The starting design is a 74-residue helical minibinder modelled against a lipocalin-like domain-containing protein from Flavobacterium. Every structure and binding outcome described here is a computational prediction, not a measurement.

Target sequence: MRTTVLIILFYASVFGQKTENQIISFDGIYETKCDYANDEDEEKSFLRFYPNNKVISVVTECDATVSDLKSWFNMKMEYLSVGNYEINGRKILFSTTSVTGTVKYRGRITKKGILKLKIESLINGFKHREKYQFVKVVNLE

Starting design: MPDRLTIEEVLAEVARIIRRRGAAGRIEQARRIGLEALISQASAGRPFSEDQLDFLTREQRRELLRRRREFRRR

Computed backbone of the complex, before any changes:
């Protein structure tokens, strides 16, 4: 009788974990909008967040799609720019680092789920602002 | 394994040269080597990260993105 109570408590603790997915979503990726859809020389930035507090950064040309990049949004890929994020209320803070250097991000997650970030490169000191919108991706690894 | 540097080893060396504030000519040479390494990365279909692009000039960033688009469309 006493052993059964311990087993039930153990199962509850394993299945009772909640993520802050109402604040940030994990079943897709966040992407910037290019200023002009037909400007082939502009860049598009992507962020993928994981429930284990990991985040990865990917950047490529504007006309690349999430479908084209899907396999690259994978924690198992070598040489990723990776960081740990923290969320406090609607505020988010993280950095991503690779062998090339570090980029720092801070900002807010809006009620509509838009990610509004101030970005600082530790490589060149440049600061700018970006808005990321969520795109749901089916079968994301 | 061959003694050749990987793309990542080249990029790490380039970033280190630039961070140490070498002479202007050495910094420019390091940028050009880094661009060629990133073009190699693009030819394998691999996208970039923000940090990889941040030591390039604006013109080099545009060239790199154009080259990746061309590789992807082939």
């Amino acid at each position: 009788m006493r052993t059964t109570v311990l087993i039930i408590l153990f199962y509850a603790s394993v299945f009772g974990q909640k993520t802050e997915n109402q604040i940030i979503s994990f079943d897709g990726i966040y992407e910037t909008k290019c200023d002009y859809a037909n400007d082939e020389d502009e860049e598009k930035s992507f962020l993928r967040f994981y429930p284990n507090n990991k985040v990865i950064s990917v950047v490529t040309e504007c006309d690349a799609t999430v479908s084209d990049l899907k396999s690259w949004f994978n924690m198992k890929m070598e040489y990723l720019s990776v960081g740990n994020y923290e969320i406090n209320g609607r505020k988010i803070l993280f950095s991503t680092t690779s062998v090339t250097g570090t980029v720092k991000y801070r900002g807010r997650i809006t009620k509509k789920g838009i990610l509004k970030l101030k970005i600082e490169s530790l490589i060149n000191g440049f600061k700018h602002r970006e808005k990321y919108q969520f795109v749901k991706v089916v079968n994301l690894e | 394994m061959p003694d050749r540097l990987t793309i990542e080893e080249v990029l790490a060396e380039v970033a280190r040269i630039i961070r140490r504030r070498g002479a202007a000519g050495r910094i420019e040479q390091a940028r050009r080597i880094g661009l060629e390494a990133l073009i190699s990365q693009a030819s394998a279909g691999r996208p970039f990260s923000e940090d990889q692009l941040d030591f390039l000039t604006r013109e080099q960033r545009r060239e790199l993105l154009r080259r990746r688009r061309e590789f992807r469309r082939r």

Binder helix 1 lies on the target loops carrying Tyr79, Val99 and Thr100. A binder loop pairs its backbone with target Val59 and leads into helix 3, which hydrogen-bonds to serines on the target's strands. Arginines on helix 4 face an acidic patch that includes target Glu43, Glu61, Asp63 and Asp68. All substitutions are in the binder, and each mutant is built from the current lead, initially this design.

Leucine 53 to phenylalanine and arginine 72 to leucine, when placed in the current lead, shift predicted binding unfavorably. Phe53 keeps the contact with target Val59 and adds Glu43. Leu72, however, only grazes target Glu61, where arginine forms salt bridges with Glu61, Asp63 and Asp68. The lost charge pairing is the likelier cost.

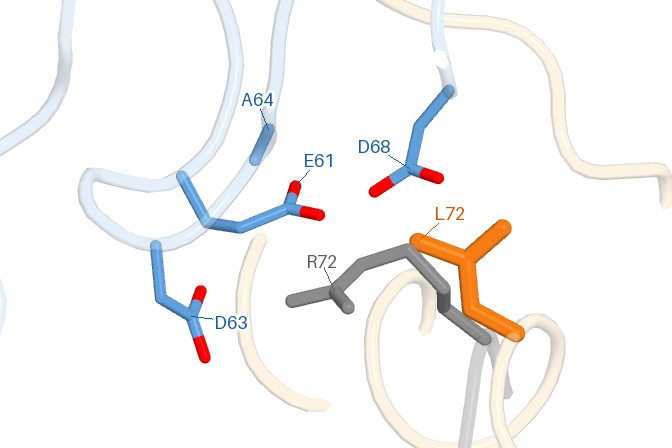
Arginine 72 (gray) to leucine (orange), with target Glu61, Asp63 and Asp68 in blue. Only one of the repeated predictions is pictured each time, with dashes for its possible hydrogen bonds; the discussion ignores those that don't recur across predictions.

With serine 49 to aspartate and arginine 69 to asparagine, the binder is predicted to underperform the current lead by far. The mutant has no reliable placement on the target. Plausibly, asparagine cannot replace arginine's salt bridges to target Asp41 and Asp63, while aspartate puts an unpaired charge near target Ser57 and Val59.

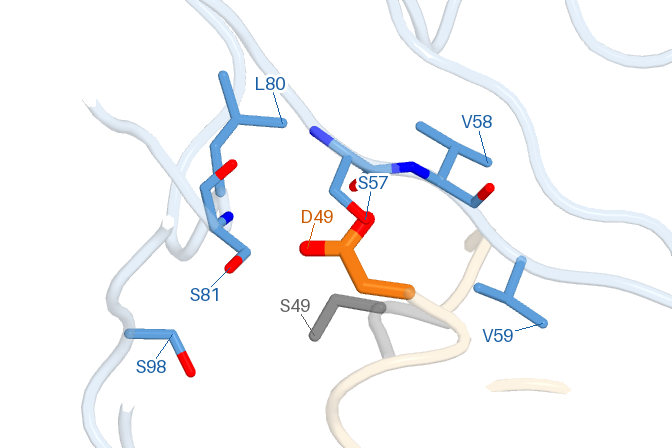
Serine 49 to aspartate, overlaid on the earlier design's pose, near target Ser57, Val59, Ser81 and Ser98.

For arginine 68 to phenylalanine with arginine 69 to lysine, predicted binding is higher. Phe68 rests against target Thr60, giving up a hydrogen bond to it and a salt bridge to Glu61. Lys69 still pairs with target Asp63 but loses Glu40 and Asp41. A ring may suit position 68, though neither substitution is tested alone. Both are carried forward.

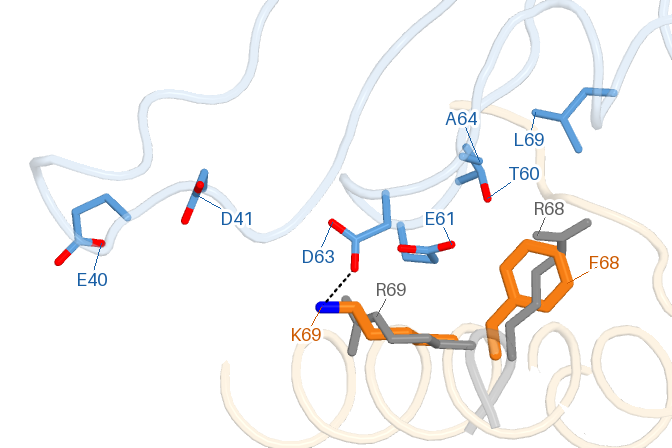
Arginine 68 to phenylalanine and arginine 69 to lysine, with target Asp41, Thr60, Glu61 and Asp63.

Here arginine 46 to phenylalanine and phenylalanine 55 to isoleucine raise computed binding. Position 46 moves from target Trp72 to Met77, Glu78 and Tyr79, where the methionine and tyrosine offer a good surface for a ring. Position 55 only skims target Thr100 and Ile123 either way, so Phe46 is the likelier contributor. Both join the current lead.

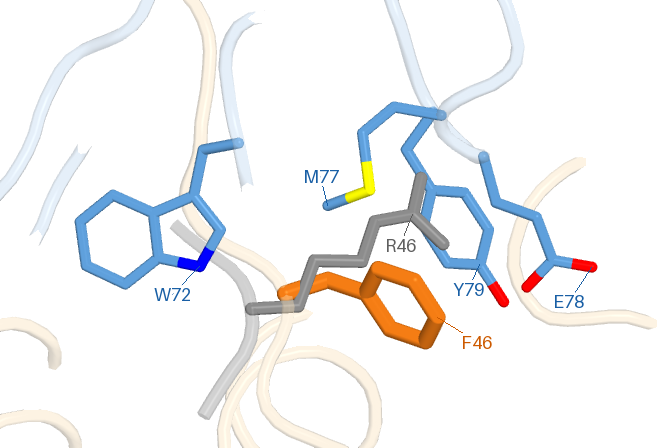
Arginine 46 to phenylalanine, beside target Trp72, Met77, Glu78 and Tyr79.

The mutant combining isoleucine 17 to valine and lysine 69 to arginine is about neutral for predicted binding. Position 17 has no lasting target contact. Arg69 keeps the salt bridge to target Asp63 and adds one to Glu61, suggesting that either positive side chain serves. The current lead stays.

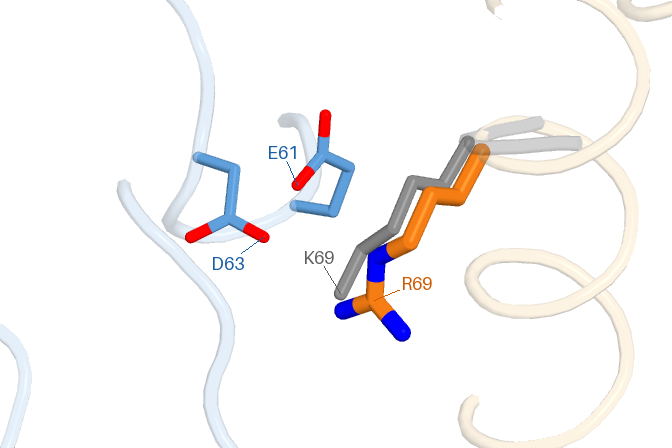
Lysine 69 to arginine, facing target Glu61 and Asp63.

Glutamate 8 to phenylalanine, proline 47 to tryptophan and aspartate 54 to phenylalanine together shift predicted binding sharply for the worse. No dependable pose emerges. In the current lead, Glu8 touches target Tyr79 and Val99, Pro47 sits against target Val58, Trp72 and Met77, and Asp54 hydrogen-bonds to target Ser121. Large rings could disrupt any of these sites.

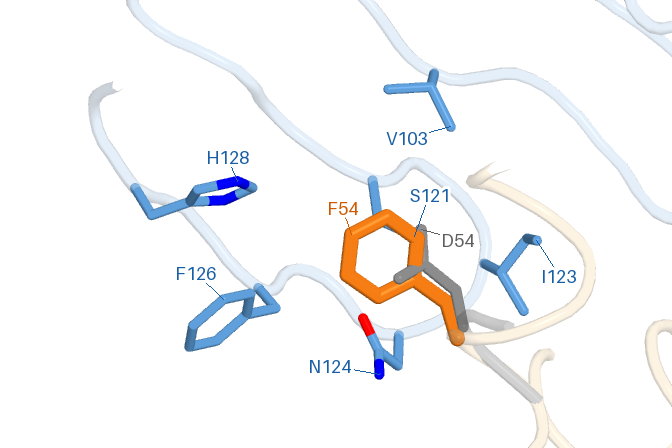
Aspartate 54 to phenylalanine, near target Ser121, Ile123 and Asn124.

Assessed with glutamate 8 to aspartate, phenylalanine 46 to arginine and arginine 72 to leucine, the binder is expected to underperform the current lead. Asp8 loses target Tyr79, and Arg46 loses target Met77 and Glu78. Leu72 touches target Glu61 and Trp72 but cannot form arginine's salt bridges to Glu61 and Asp68. Reduced packing and lost charge may both contribute.

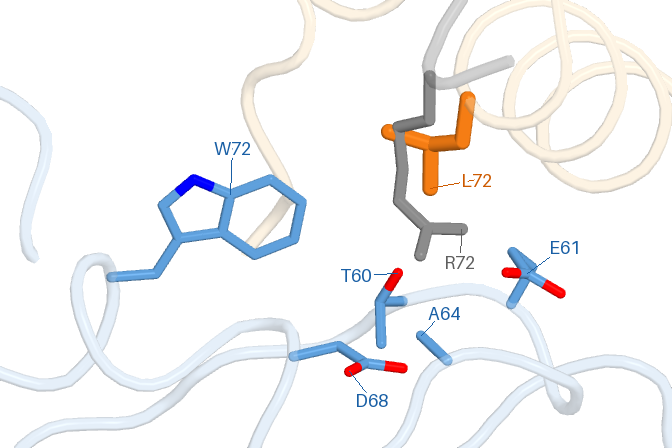
Arginine 72 to leucine, with target Glu61, Asp68 and Trp72.

For arginine 21 to lysine with aspartate 51 to phenylalanine, modelled binding is much lower. Neither side chain at position 21 steadily engages the target. Phe51 lies against target Thr100 and Ile123 but forfeits aspartate's hydrogen bonds to Ser81 and Ser98, whose hydroxyls probably need a polar partner.

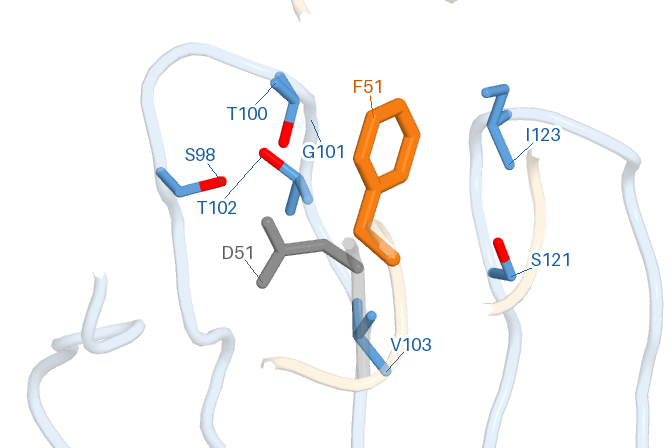
Aspartate 51 to phenylalanine, near target Ser98, Thr100 and Ile123.

Here arginine 4 to histidine and glutamate 8 to aspartate keep predicted binding roughly steady, and neither is retained. Position 4 is off the interface, and this time Asp8 keeps both target Tyr79 and Val99. That tolerance points to positions 46 and 72 as the trouble in the earlier Asp8 mutant.

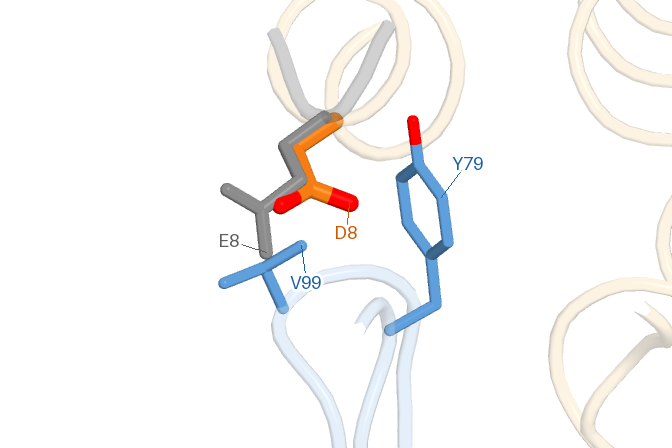
Glutamate 8 to aspartate, beside target Tyr79 and Val99.

Changing leucine 53 to arginine and arginine 66 to lysine is strongly destabilizing for predicted binding. The pose becomes uncertain. Since Arg66 has no steady target contact, suspicion falls on position 53, where a charge replaces hydrophobic packing against target Val59.

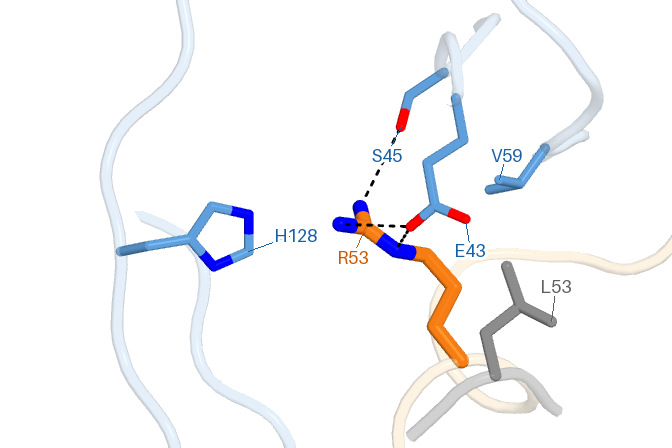
Leucine 53 to arginine, near target Glu43, Ser45, Val59 and His128.

Arginine 21 to serine and lysine 69 to asparagine shift computed binding very unfavorably. Position 21 remains unengaged. Asn69 hydrogen-bonds to target Thr60, abandoning the packing on Glu61 and the salt bridge to Asp63. Both mutants with Asn69 fare badly, which suggests that this acidic patch prefers a long, positive side chain.

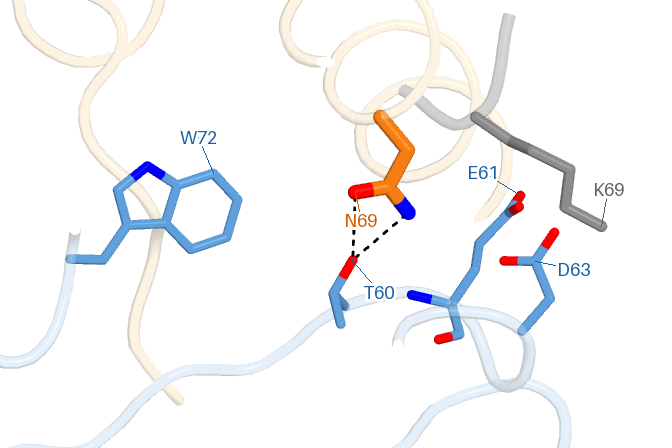
Lysine 69 to asparagine, with target Thr60, Glu61 and Asp63.

With glutamate 8 to isoleucine and aspartate 51 to leucine, the binder is predicted to fall far short of the current lead. Ile8 keeps the same partners. Leu51 spreads over target Thr97, Ser98, Gly101, Thr102, Val103 and Ile123, but the hydrogen bonds to Ser81 and Ser98 disappear, as does binder Glu50's bond to target Ser45. Broader packing apparently cannot replace this polar network.

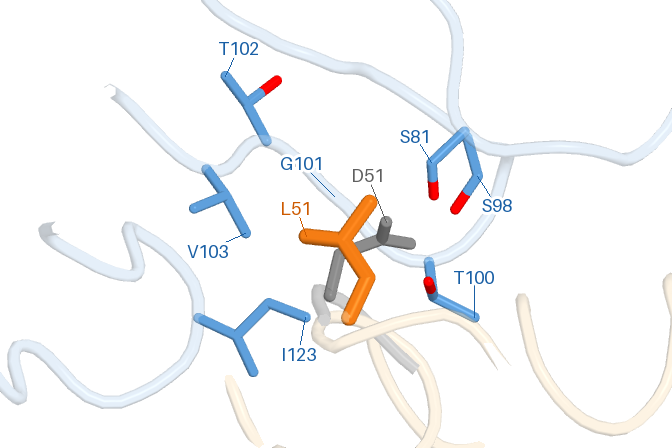
Aspartate 51 to leucine, among target Ser81, Ser98, Val103 and Ile123.

For alanine 15 to glycine, leucine 53 to methionine and phenylalanine 68 to tryptophan, predicted binding is higher. Gly15 eases off target Thr100, and Met53 stays on target Val59. Trp68 keeps an aromatic contact with target Trp72, packs against Glu61 and hydrogen-bonds to Thr60, which phenylalanine's ring cannot do. This may explain the gain, even as binder Lys69 loses target Asp63, but no mutant isolates it. All three are carried forward.

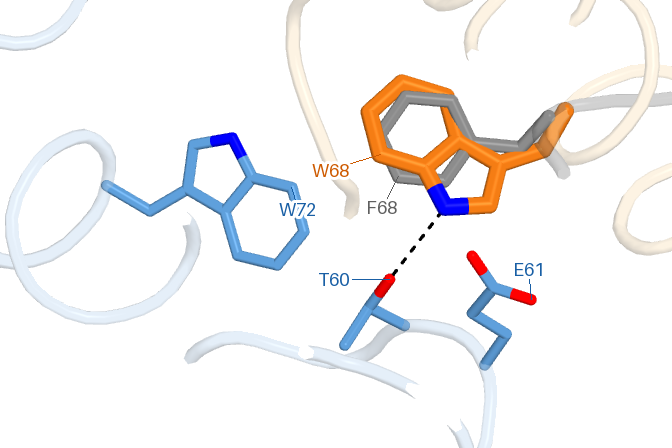
Phenylalanine 68 to tryptophan, beside target Thr60, Glu61 and Trp72.

Here arginine 19 to tyrosine and phenylalanine 46 to tyrosine greatly lower modelled binding. Tyr19 loses arginine's hydrogen bond to the backbone of target Thr100 and its packing on Leu122 and Ile123. Tyr46 keeps target Met77 and Tyr79 but loses Glu78. The larger disruption, and perhaps the larger cost, is at position 19.

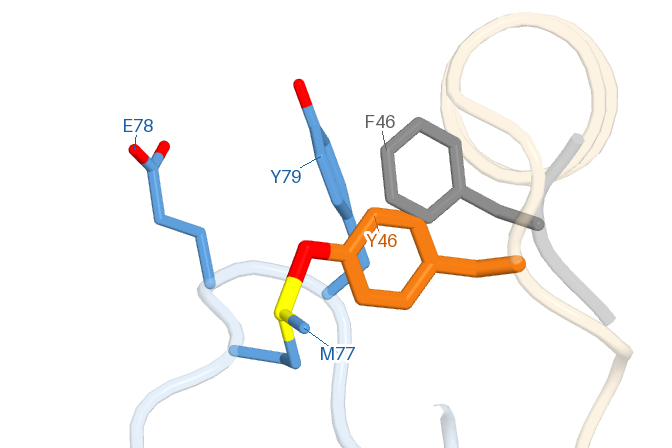
Phenylalanine 46 to tyrosine, with target Met77, Glu78 and Tyr79.

The pairing of glutamate 50 to tyrosine with arginine 61 to histidine is strongly destabilizing for predicted binding. Tyr50 reaches target Ile119 and His128 but no longer hydrogen-bonds to Ser45. His61 makes a hydrogen bond to target Glu43 in place of a salt bridge. Either polar loss could outweigh the added packing.

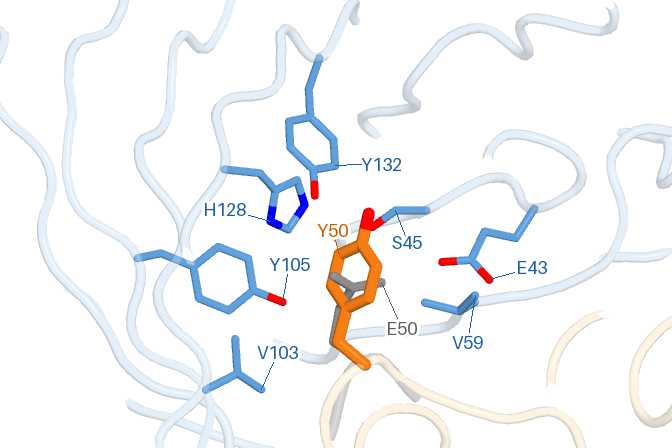
Glutamate 50 to tyrosine, near target Ser45, Val59, Val103 and His128.

Arginine 19 to phenylalanine and serine 49 to tryptophan, placed in the current lead, shift predicted binding steeply downward. The complex cannot be modelled reliably. Phenylalanine lacks arginine's hydrogen-bond donors for target Thr100, and tryptophan may not fit where serine just brushes target Ser57, Val58, Val59 and Ser81.

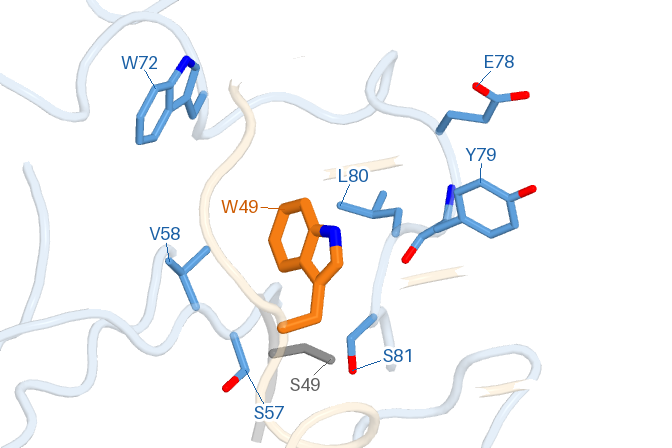
Serine 49 to tryptophan, near target Ser57, Val58, Tyr79 and Ser81.

Assessed with isoleucine 7 to alanine and arginine 21 to glutamate, the binder is expected to underperform the current lead by a wide margin. Ala7 no longer reaches target Tyr79, and Glu21 loses arginine's glancing contact with target Asn124 and Gly125. These modest changes do not fully explain so large a drop.

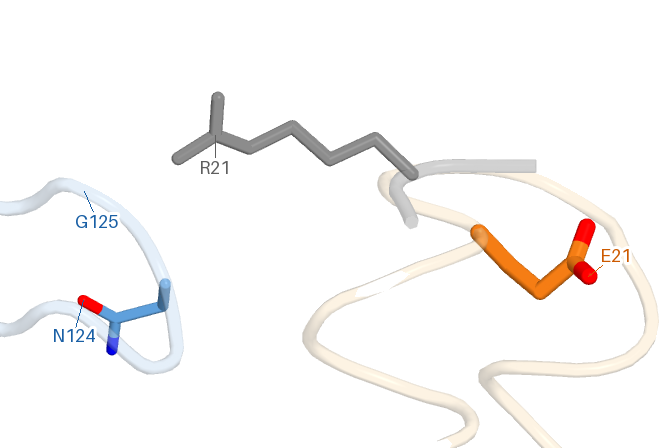
Arginine 21 to glutamate, near target Asn124 and Gly125.

The best design overall carries Gly15, Phe46, Met53, Ile55, Trp68 and Lys69. Its predicted binding is far better than the starting design's, and its interface is modelled with confidence.

Final design: MPDRLTIEEVLAEVGRIIRRRGAAGRIEQARRIGLEALISQASAGFPFSEDQMDILTREQRRELLRRWKEFRRR

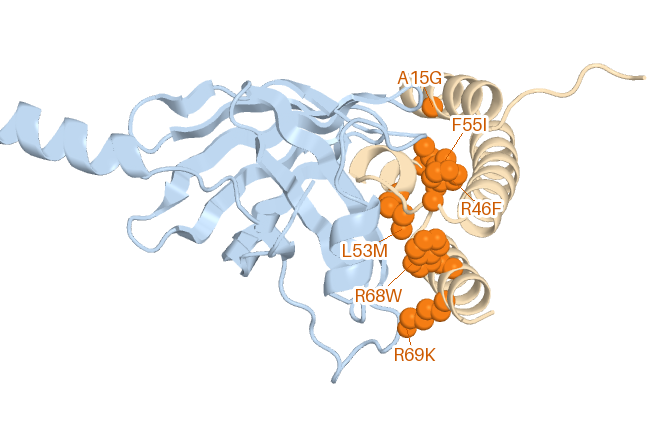
The final complex, with the target pale blue, the binder pale orange and side chains that differ from the start as orange spheres.

Substitutions are always tested in groups, so preferences at single positions are inferences. The predictions favor a polar center on the binder, with Glu50 bonding to target Ser45, Asp51 to target Ser81 and Ser98, and Asp54 to target Ser121. Around it they favor nonpolar packing: phenylalanine at 46 and isoleucine at 7 by target Tyr79, methionine or leucine at 53 on target Val59, and an aromatic, preferably tryptophan, at 68 by target Thr60 and Trp72. Long, positive side chains at binder positions 61, 69 and 72 suit the acidic patch, and arginine at 19 suits the backbone of target Thr100. The predictions disfavor trading the central carboxylates for hydrophobic or aromatic bulk, enlarging binder Pro47 or Ser49, placing a charge at 49 or 53, and neutralizing positions 61, 69 or 72.